# Recognizing a loop-rich site on a cyanobacterial protein

A surface made mostly of loops poses a mixed chemical problem: exposed backbone groups and polar side chains need hydrogen-bond partners, while the rings between them favor nonpolar cover. The target here, a gamma-glutamylcyclotransferase family protein from Cyanophyceae, presented such a surface to a 78-residue minibinder. All structures, and every gain, loss or tie described below, were computed rather than measured.

Target sequence: MQPTTVVFVYGSLLRGGQYHSLLQGAEFLGTDSLNHIDLYSLGPYPMAVRGRNRLYGECYRIPLSLLPRLDELEDHPRVYERQWVQLDSGTFAWVYLGRPEQVQGCSLIPSGRWLVRDQSGA

Starting binder: QLSEKERRRLEFRRASPRRRDDIKAFALYEKAGGKITPEVREQNGLPGPNFDELSKRFFERNRDKLAEFKEAAEEDLQ

Folding the sequences together gives this model.
């Protein structure tokens, strides 16, 4: 029996995102949101920080043993800090957040939704 | 004891996957003359042109840090 945990992802780990394959085999639990979070674009990926807006994303149940690989991807704790939070649905999950000083000069994404696909396609 | 080139290779290999991918994308961007090509988009994980301006800004904002390891990334891309 393998212990599990829940992660809330909002950037390059989303479906269609650059690193989503790290979640291959994980159980998709649905979409969710987290209040009081501002989302910024760093360019090819975002950084969410404590703030006044709402962050939208996806929840996955993962083996606890996968968490170190996600920590490595996110360069935790130096770049992103993993935090245990209660999502708007009431679900508890890990989320990778940055610090406000790391997003100075970056563009706010007011919608709180990271785009992982070409918006011009139909 | 390590040469500067060897030290940069080691630092590149031990960097996070995200940081290594960023440096590789930068190397491809520079090879293309500072242009976002389909190859750069694939390496960046941003497949459409809607992200090209954001990717350029990222590369230019971080040029000094990314360029330091460009040669190591070029070797890895071989």

Each round applied one or more swaps to the baseline, the best design up to that point. Residues belong to the binder unless identified as the target's.

## Round 1: R18→Q + L46→W + F51→V

R18, in helix 2, formed a salt bridge with target E74, hydrogen-bonded to target S12 and lay against target Y19 and Y45. Loop residue L46 rested on target P44, and F51, in helix 4, on target L115.

The variant was a far poorer predicted binder and was discarded. It could not be placed reliably on the target. Losing the arginine's charge and reach was a plausible cause, though the other swaps may have contributed.

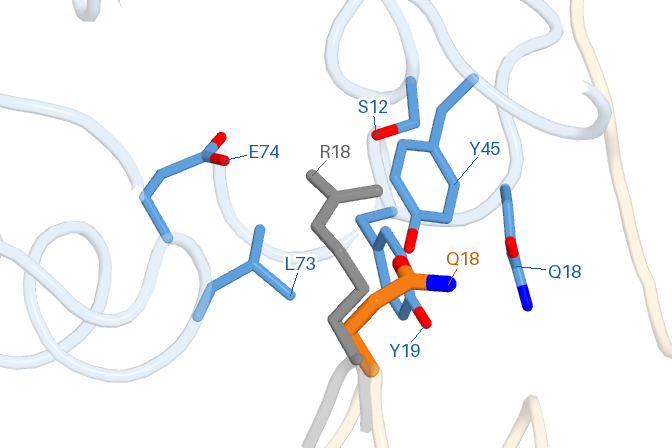
R18→Q on the baseline pose, with the old side chain gray, the new one orange and target residues, including S12, Y19, Y45 and E74, blue. Only one of the repeated predictions is pictured each time, with dashes for its possible hydrogen bonds; the text counts only contacts that most of the models share.

## Round 2: D21→N + N44→L + F58→W

D21, in helix 2, lay against target Y19 and hydrogen-bonded to it. N44, in helix 3, and F58, in helix 4, both contacted target P44.

These swaps were computed to be strongly unfavorable, and the baseline stood. No dependable complex emerged to show whether the lost charge, the lost amide or the larger ring mattered most.

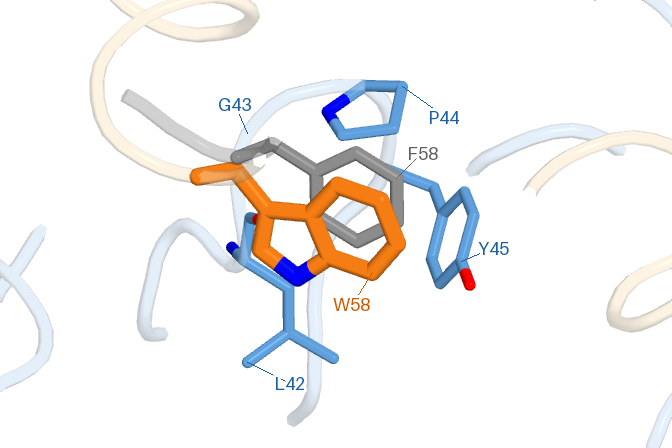
F58→W beside target L42, G43, P44 and Y45.

## Round 3: D22→L + F58→W + R61→K

D22, in helix 2, touched target Y45 and shared a hydrogen bond with it. Along helix 4, F58 covered target P44 and R61 bonded to the backbone of target G105.

The result was a poorer predicted binder, which was not kept. Its position on the target was uncertain. Tryptophan, common to this round and the previous one, may have been too bulky at 58, but its effect was not isolated.

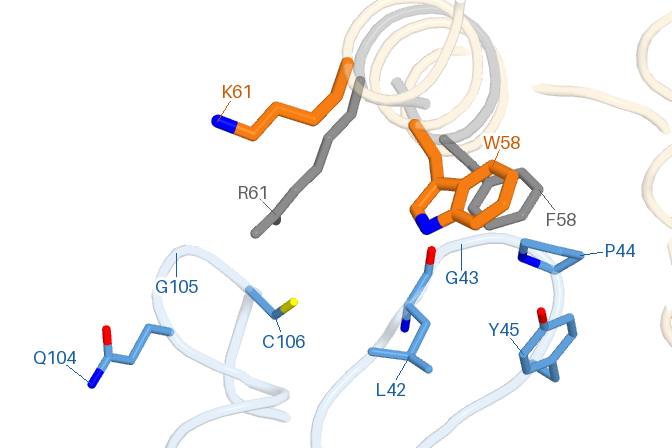
F58→W and R61→K on the baseline pose, near target L42, P44, Y45 and G105.

## Round 4: N44→R + F51→P + F58→L

N44 and F58 both sat against target P44, while F51 met target L115.

Computed to be highly unfavorable, the combination was dropped. It gave no trustworthy binding geometry. Proline lacks a backbone NH and could have disturbed helix 4, while the other swaps may have spoiled the fit around target P44.

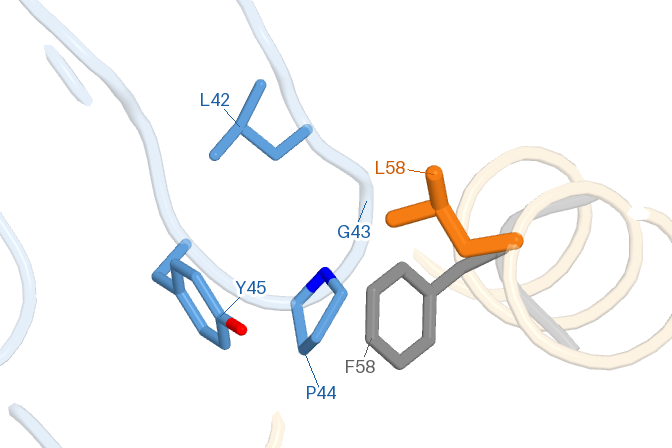
F58→L on the baseline pose, facing target L42 through Y45.

## Round 5: N50→K + S55→T

Both positions lay in helix 4. N50 hydrogen-bonded to target D118, and S55 had no persistent partner on the target.

This design was a far better predicted binder and became the baseline. K50 only grazed target Q119, S120 and G121, and T55 brushed target G43 and P44. Elsewhere, F51 gained contact with target W114, and F58 with target L42. The swapped residues' own light contacts hardly explained so large a gain; helix 4 may have settled into a better position, through either swap or both.

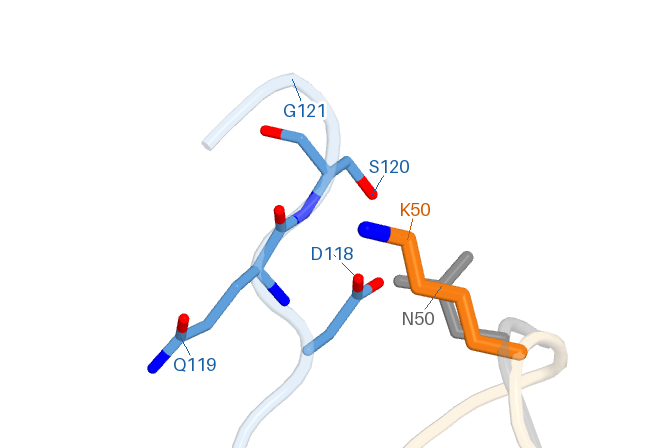
N50→K near target D118, Q119, S120 and G121.

## Round 6: R18→H + L54→Y + R61→V

R18 engaged target S12, Y19, Y45 and E74. L54, in helix 4, lightly touched target S41 and G43, and R61 now bonded to the backbone of target L42.

The set was computed to be very unfavorable and was left behind. No reliable arrangement was found. Histidine, short and mostly neutral, probably could not reproduce the salt bridge, and valine's side chain cannot donate a hydrogen bond.

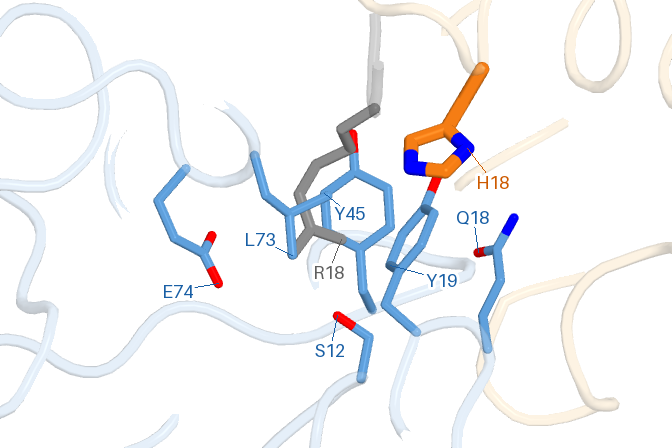
R18→H on the baseline pose, among target S12, Y19, Y45 and E74.

## Round 7: N44→L + K50→N + F51→Q

N44 rested on target P44, K50 skimmed target Q119 through G121, and F51 lay against target W114.

Together the swaps gave a better predicted binder, and all were carried forward. L44 kept the contact with target P44, and Q51 the one with target W114, while the restored N50 found no lasting partner. Leucine may have suited the nonpolar proline ring better than an amide did, although no single swap could be credited. Neither lysine at 50 nor an aromatic ring at 51 appeared necessary.

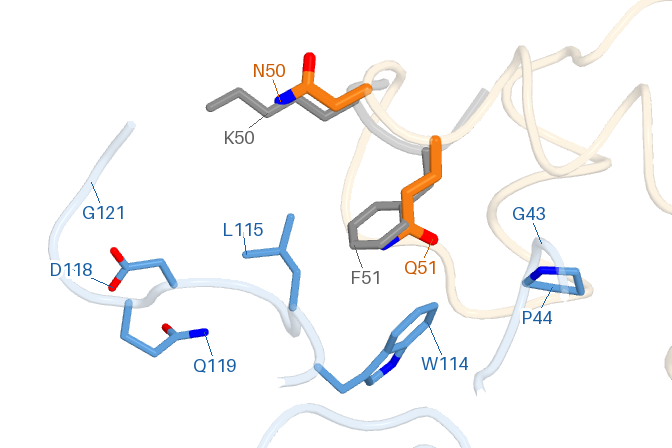
F51→Q and K50→N near target W114, L115, D118 and Q119.

## Round 8: Q51→L + F58→M

Q51 contacted target W114, and F58 by now spanned target L42, P44 and Y45.

A much poorer predicted binder resulted, leaving the baseline unchanged. Its contacts could not be assigned with confidence. Flexible methionine may have been a weak substitute for a flat, rigid ring, though the loss of polarity at 51 could also have counted.

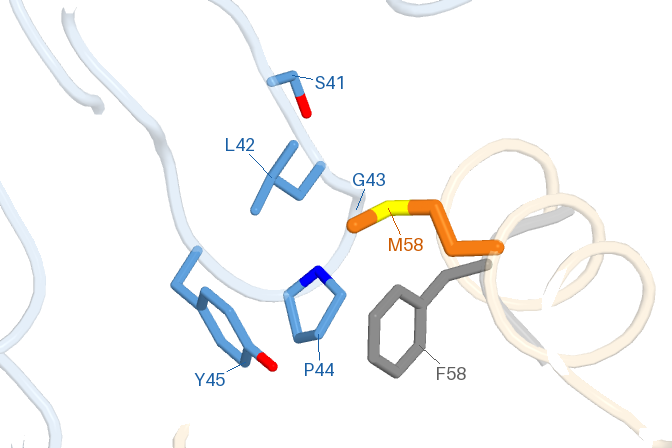
F58→M on the baseline pose, beside target S41 through Y45.

## Round 9: S16→K + F58→L

S16, in the loop before helix 2, made glancing contact with target E72 and L73. F58 covered target L42, P44 and Y45.

The pair was computed to be strongly unfavorable and was rejected, with no well-defined complex to inspect. As in round 4, leucine at 58 accompanied a large loss, suggesting that hydrophobicity alone was insufficient there. A penalty from K16 could not be excluded.

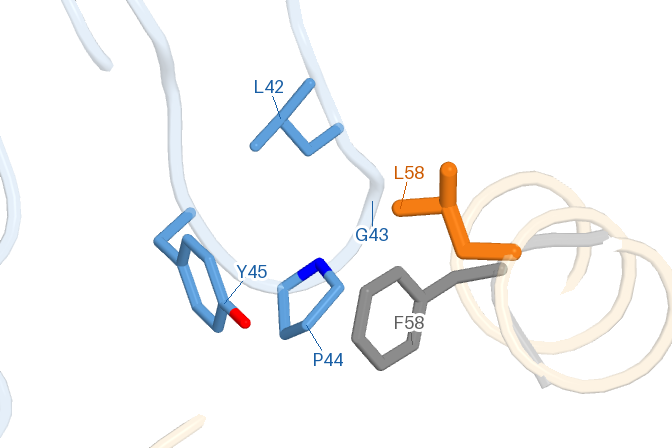
F58→L on the baseline pose, with target L42, G43, P44 and Y45.

## Round 10: R18→F + L54→Q

R18 joined target S12 and E74 while lying against target Y19 and Y45. L54 just reached target S41, G43 and S107.

This variant, a far poorer predicted binder, was set aside. Its placement was unresolved. Phenylalanine could in principle pack against tyrosines, but it offers neither charge nor hydrogen-bond donors, which position 18 probably needed.

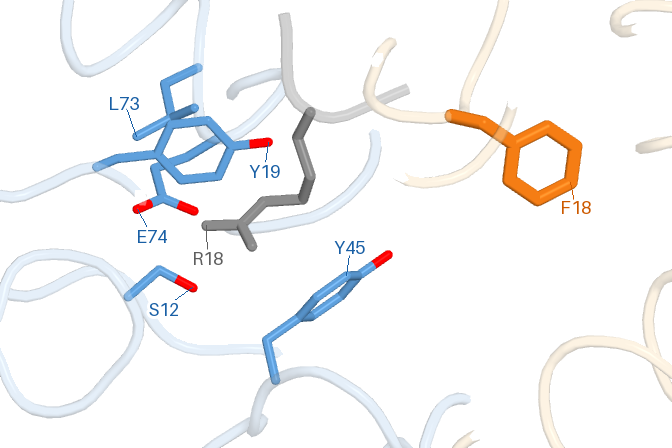
R18→F on the baseline pose, near target S12, Y19, Y45 and E74.

## Round 11: Q51→N + T55→S

Each swap removed a carbon, from Q51 against target W114 and from T55 at the edge of target G43 and P44.

The change was computed to be roughly neutral, so the baseline was retained. N51 hydrogen-bonded to the backbone of target G43, and S55 made no consistent contact. The new bond may have offset the lost packing.

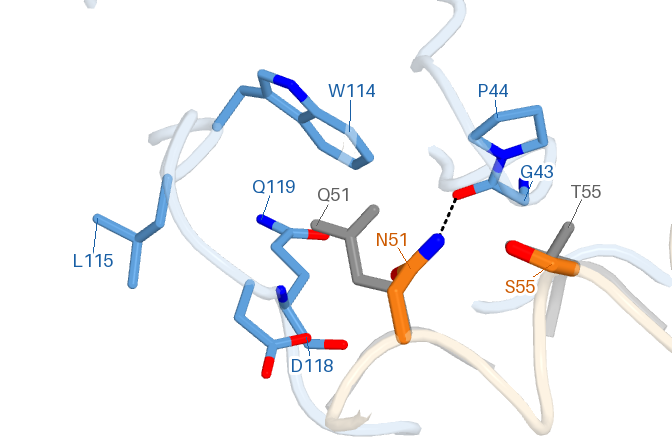
Q51→N and T55→S near target G43, P44, W114 and L115.

## Round 12: P49→A + Q51→S + F58→W

P49, in helix 4, had no regular contact with the target. Q51 leaned on target W114, and F58 on target L42, P44 and Y45.

The design was a poorer predicted binder and was not adopted. A49 also lacked a partner, S51 merely brushed target G43, and W58 covered the same residues as phenylalanine had. The loss may have come from giving up target W114, or from a larger ring that fitted less well.

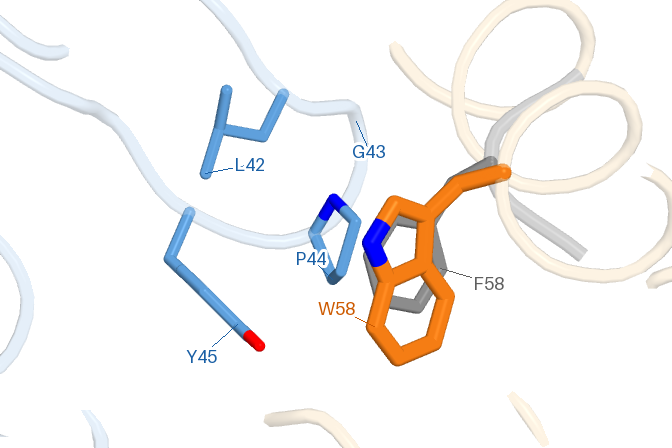
F58→W against target L42, G43, P44 and Y45.

## Round 13: R18→W + P47→D

R18 held its place among target S12, Y19, Y45 and E74. P47, in the loop before helix 4, rested on target R117.

These swaps were computed to be highly unfavorable and went no further. Although aspartate might have paired with target R117, no credible complex formed. A bulky, neutral indole probably could not replace arginine beside target E74.

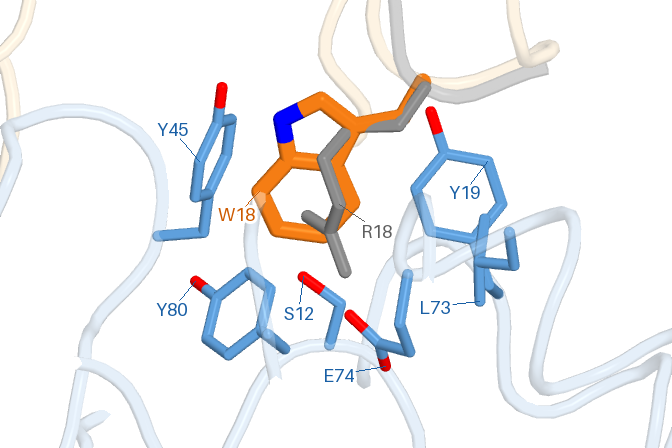
R18→W on the baseline pose, with target S12, Y19, Y45, E74 and Y80.

## Round 14: P47→Q

This swap replaced the loop proline that lay against target R117.

It was computed to be favorable and entered the baseline. Q47 hydrogen-bonded to the backbone of target G16 and packed against target V116. Because it was made alone, the swap accounted for the gain. The likely reason was that glutamine could reach an exposed backbone group and bond to it, which proline's side chain cannot do.

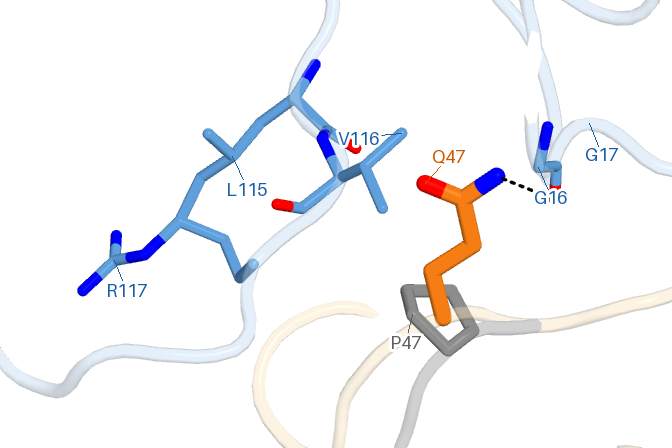
P47→Q near target G16, G17, V116 and R117.

## Round 15: P17→A + R18→K + R61→K

P17, in helix 2, sat on the target's helical residues E72 and L73. R18 engaged target S12, Y19, Y45 and E74, and R61 bonded to the backbone of target L42.

The variant was a much poorer predicted binder and was discarded. It had no dependable orientation on the target. Both lysines preserved positive charge, so arginine's flat, multidentate guanidinium group may have mattered, as may the lost proline contact.

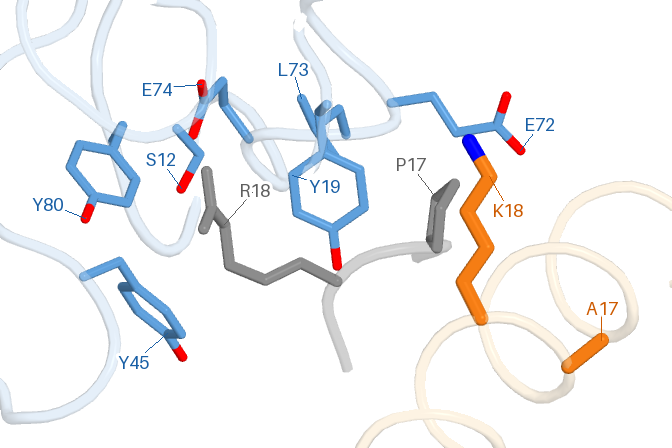
R18→K and P17→A on the baseline pose, near target Y19, Y45, E72, L73 and E74.

## Round 16: D22→L + Q47→S + L54→D

D22 hydrogen-bonded to target Y45 and lay against it. Q47 linked the backbone of target G16 with target V116, and L54 skirted target S41, L42, G43 and S107.

Predicted binding was essentially unchanged, and the baseline stayed. L22 packed against target P44 and Y45, S47 retained only target V116, and D54 hydrogen-bonded to target S41. Elsewhere, E42 gained a salt bridge with target R117, while R61 lost its bond to target L42. The gains and losses apparently cancelled.

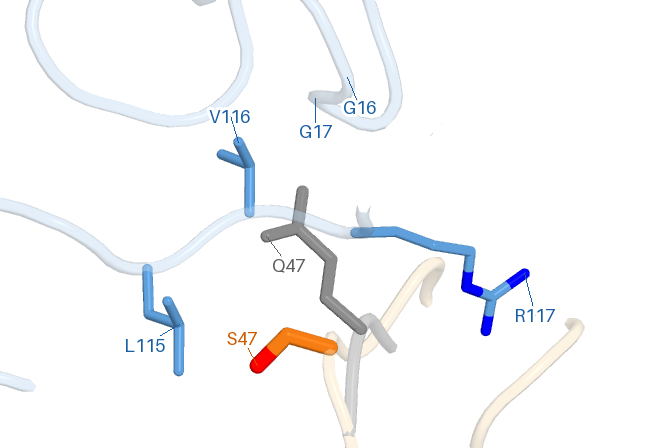
Q47→S near target G16, G17, V116 and R117.

## Round 17: L46→R

L46, in the loop after helix 3, lay against target P44.

On its own, this swap was computed to be strongly unfavorable, and leucine was retained. R46 left target P44 and made only slight contact with target V116 and R117. It probably removed nonpolar cover from the proline while bringing like charges together.

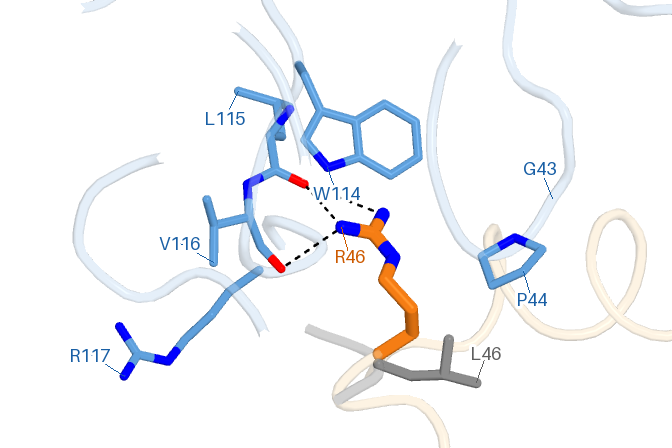
L46→R with target P44, W114, V116 and R117.

## The resulting design

The best design overall came from round 14 and was a far better predicted binder than the start. It carried N44→L + P47→Q + F51→Q + S55→T, and its interface was modelled with confidence.

Final binder: QLSEKERRRLEFRRASPRRRDDIKAFALYEKAGGKITPEVREQLGLQGPNQDELTKRFFERNRDKLAEFKEAAEEDLQ

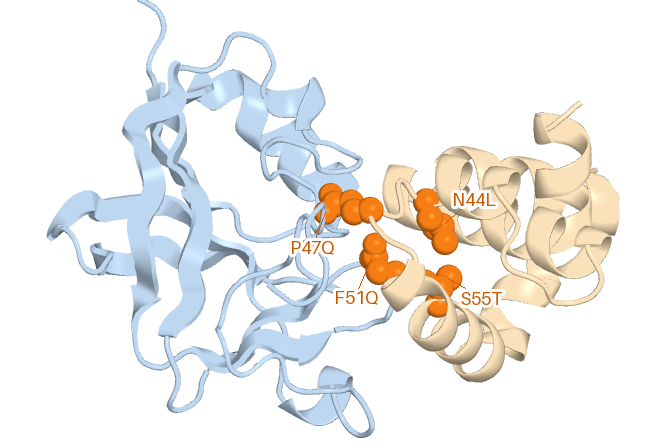
The whole final complex, with the target pale blue, the binder pale orange and side chains that differ from the start as orange spheres.

## What this target wants from a binder

The predictions favored a polar anchor on helix 2. R18 paired with target E74, bonded to target S12 and lay against target Y19 and Y45, while D21 and D22 hydrogen-bonded to those tyrosines and P17 rested on target E72 and L73. Every design with glutamine, histidine, phenylalanine, tryptophan or lysine at 18 was a far poorer predicted binder, although each carried other swaps.

They also favored nonpolar cover for target P44, supplied by L44, L46 and F58. Arginine at 46 was the clearest thing to avoid. Phenylalanine appeared the best fit at 58, since leucine, methionine and tryptophan occurred only in unfavorable combinations.

Around this core, the preferred design used long hydrogen-bond donors to reach the target's loop backbone: Q47 to target G16, and R61 to target L42. Positions 22, 47, 50, 54 and 55 allowed some variation in combination. At 51, glutamine and asparagine both appeared acceptable, whereas valine, proline, leucine and serine occurred only in poorer predicted binders. Overall, the computed preference was to preserve the arginine anchor and the cover over target P44, and to adjust the polar contacts around them.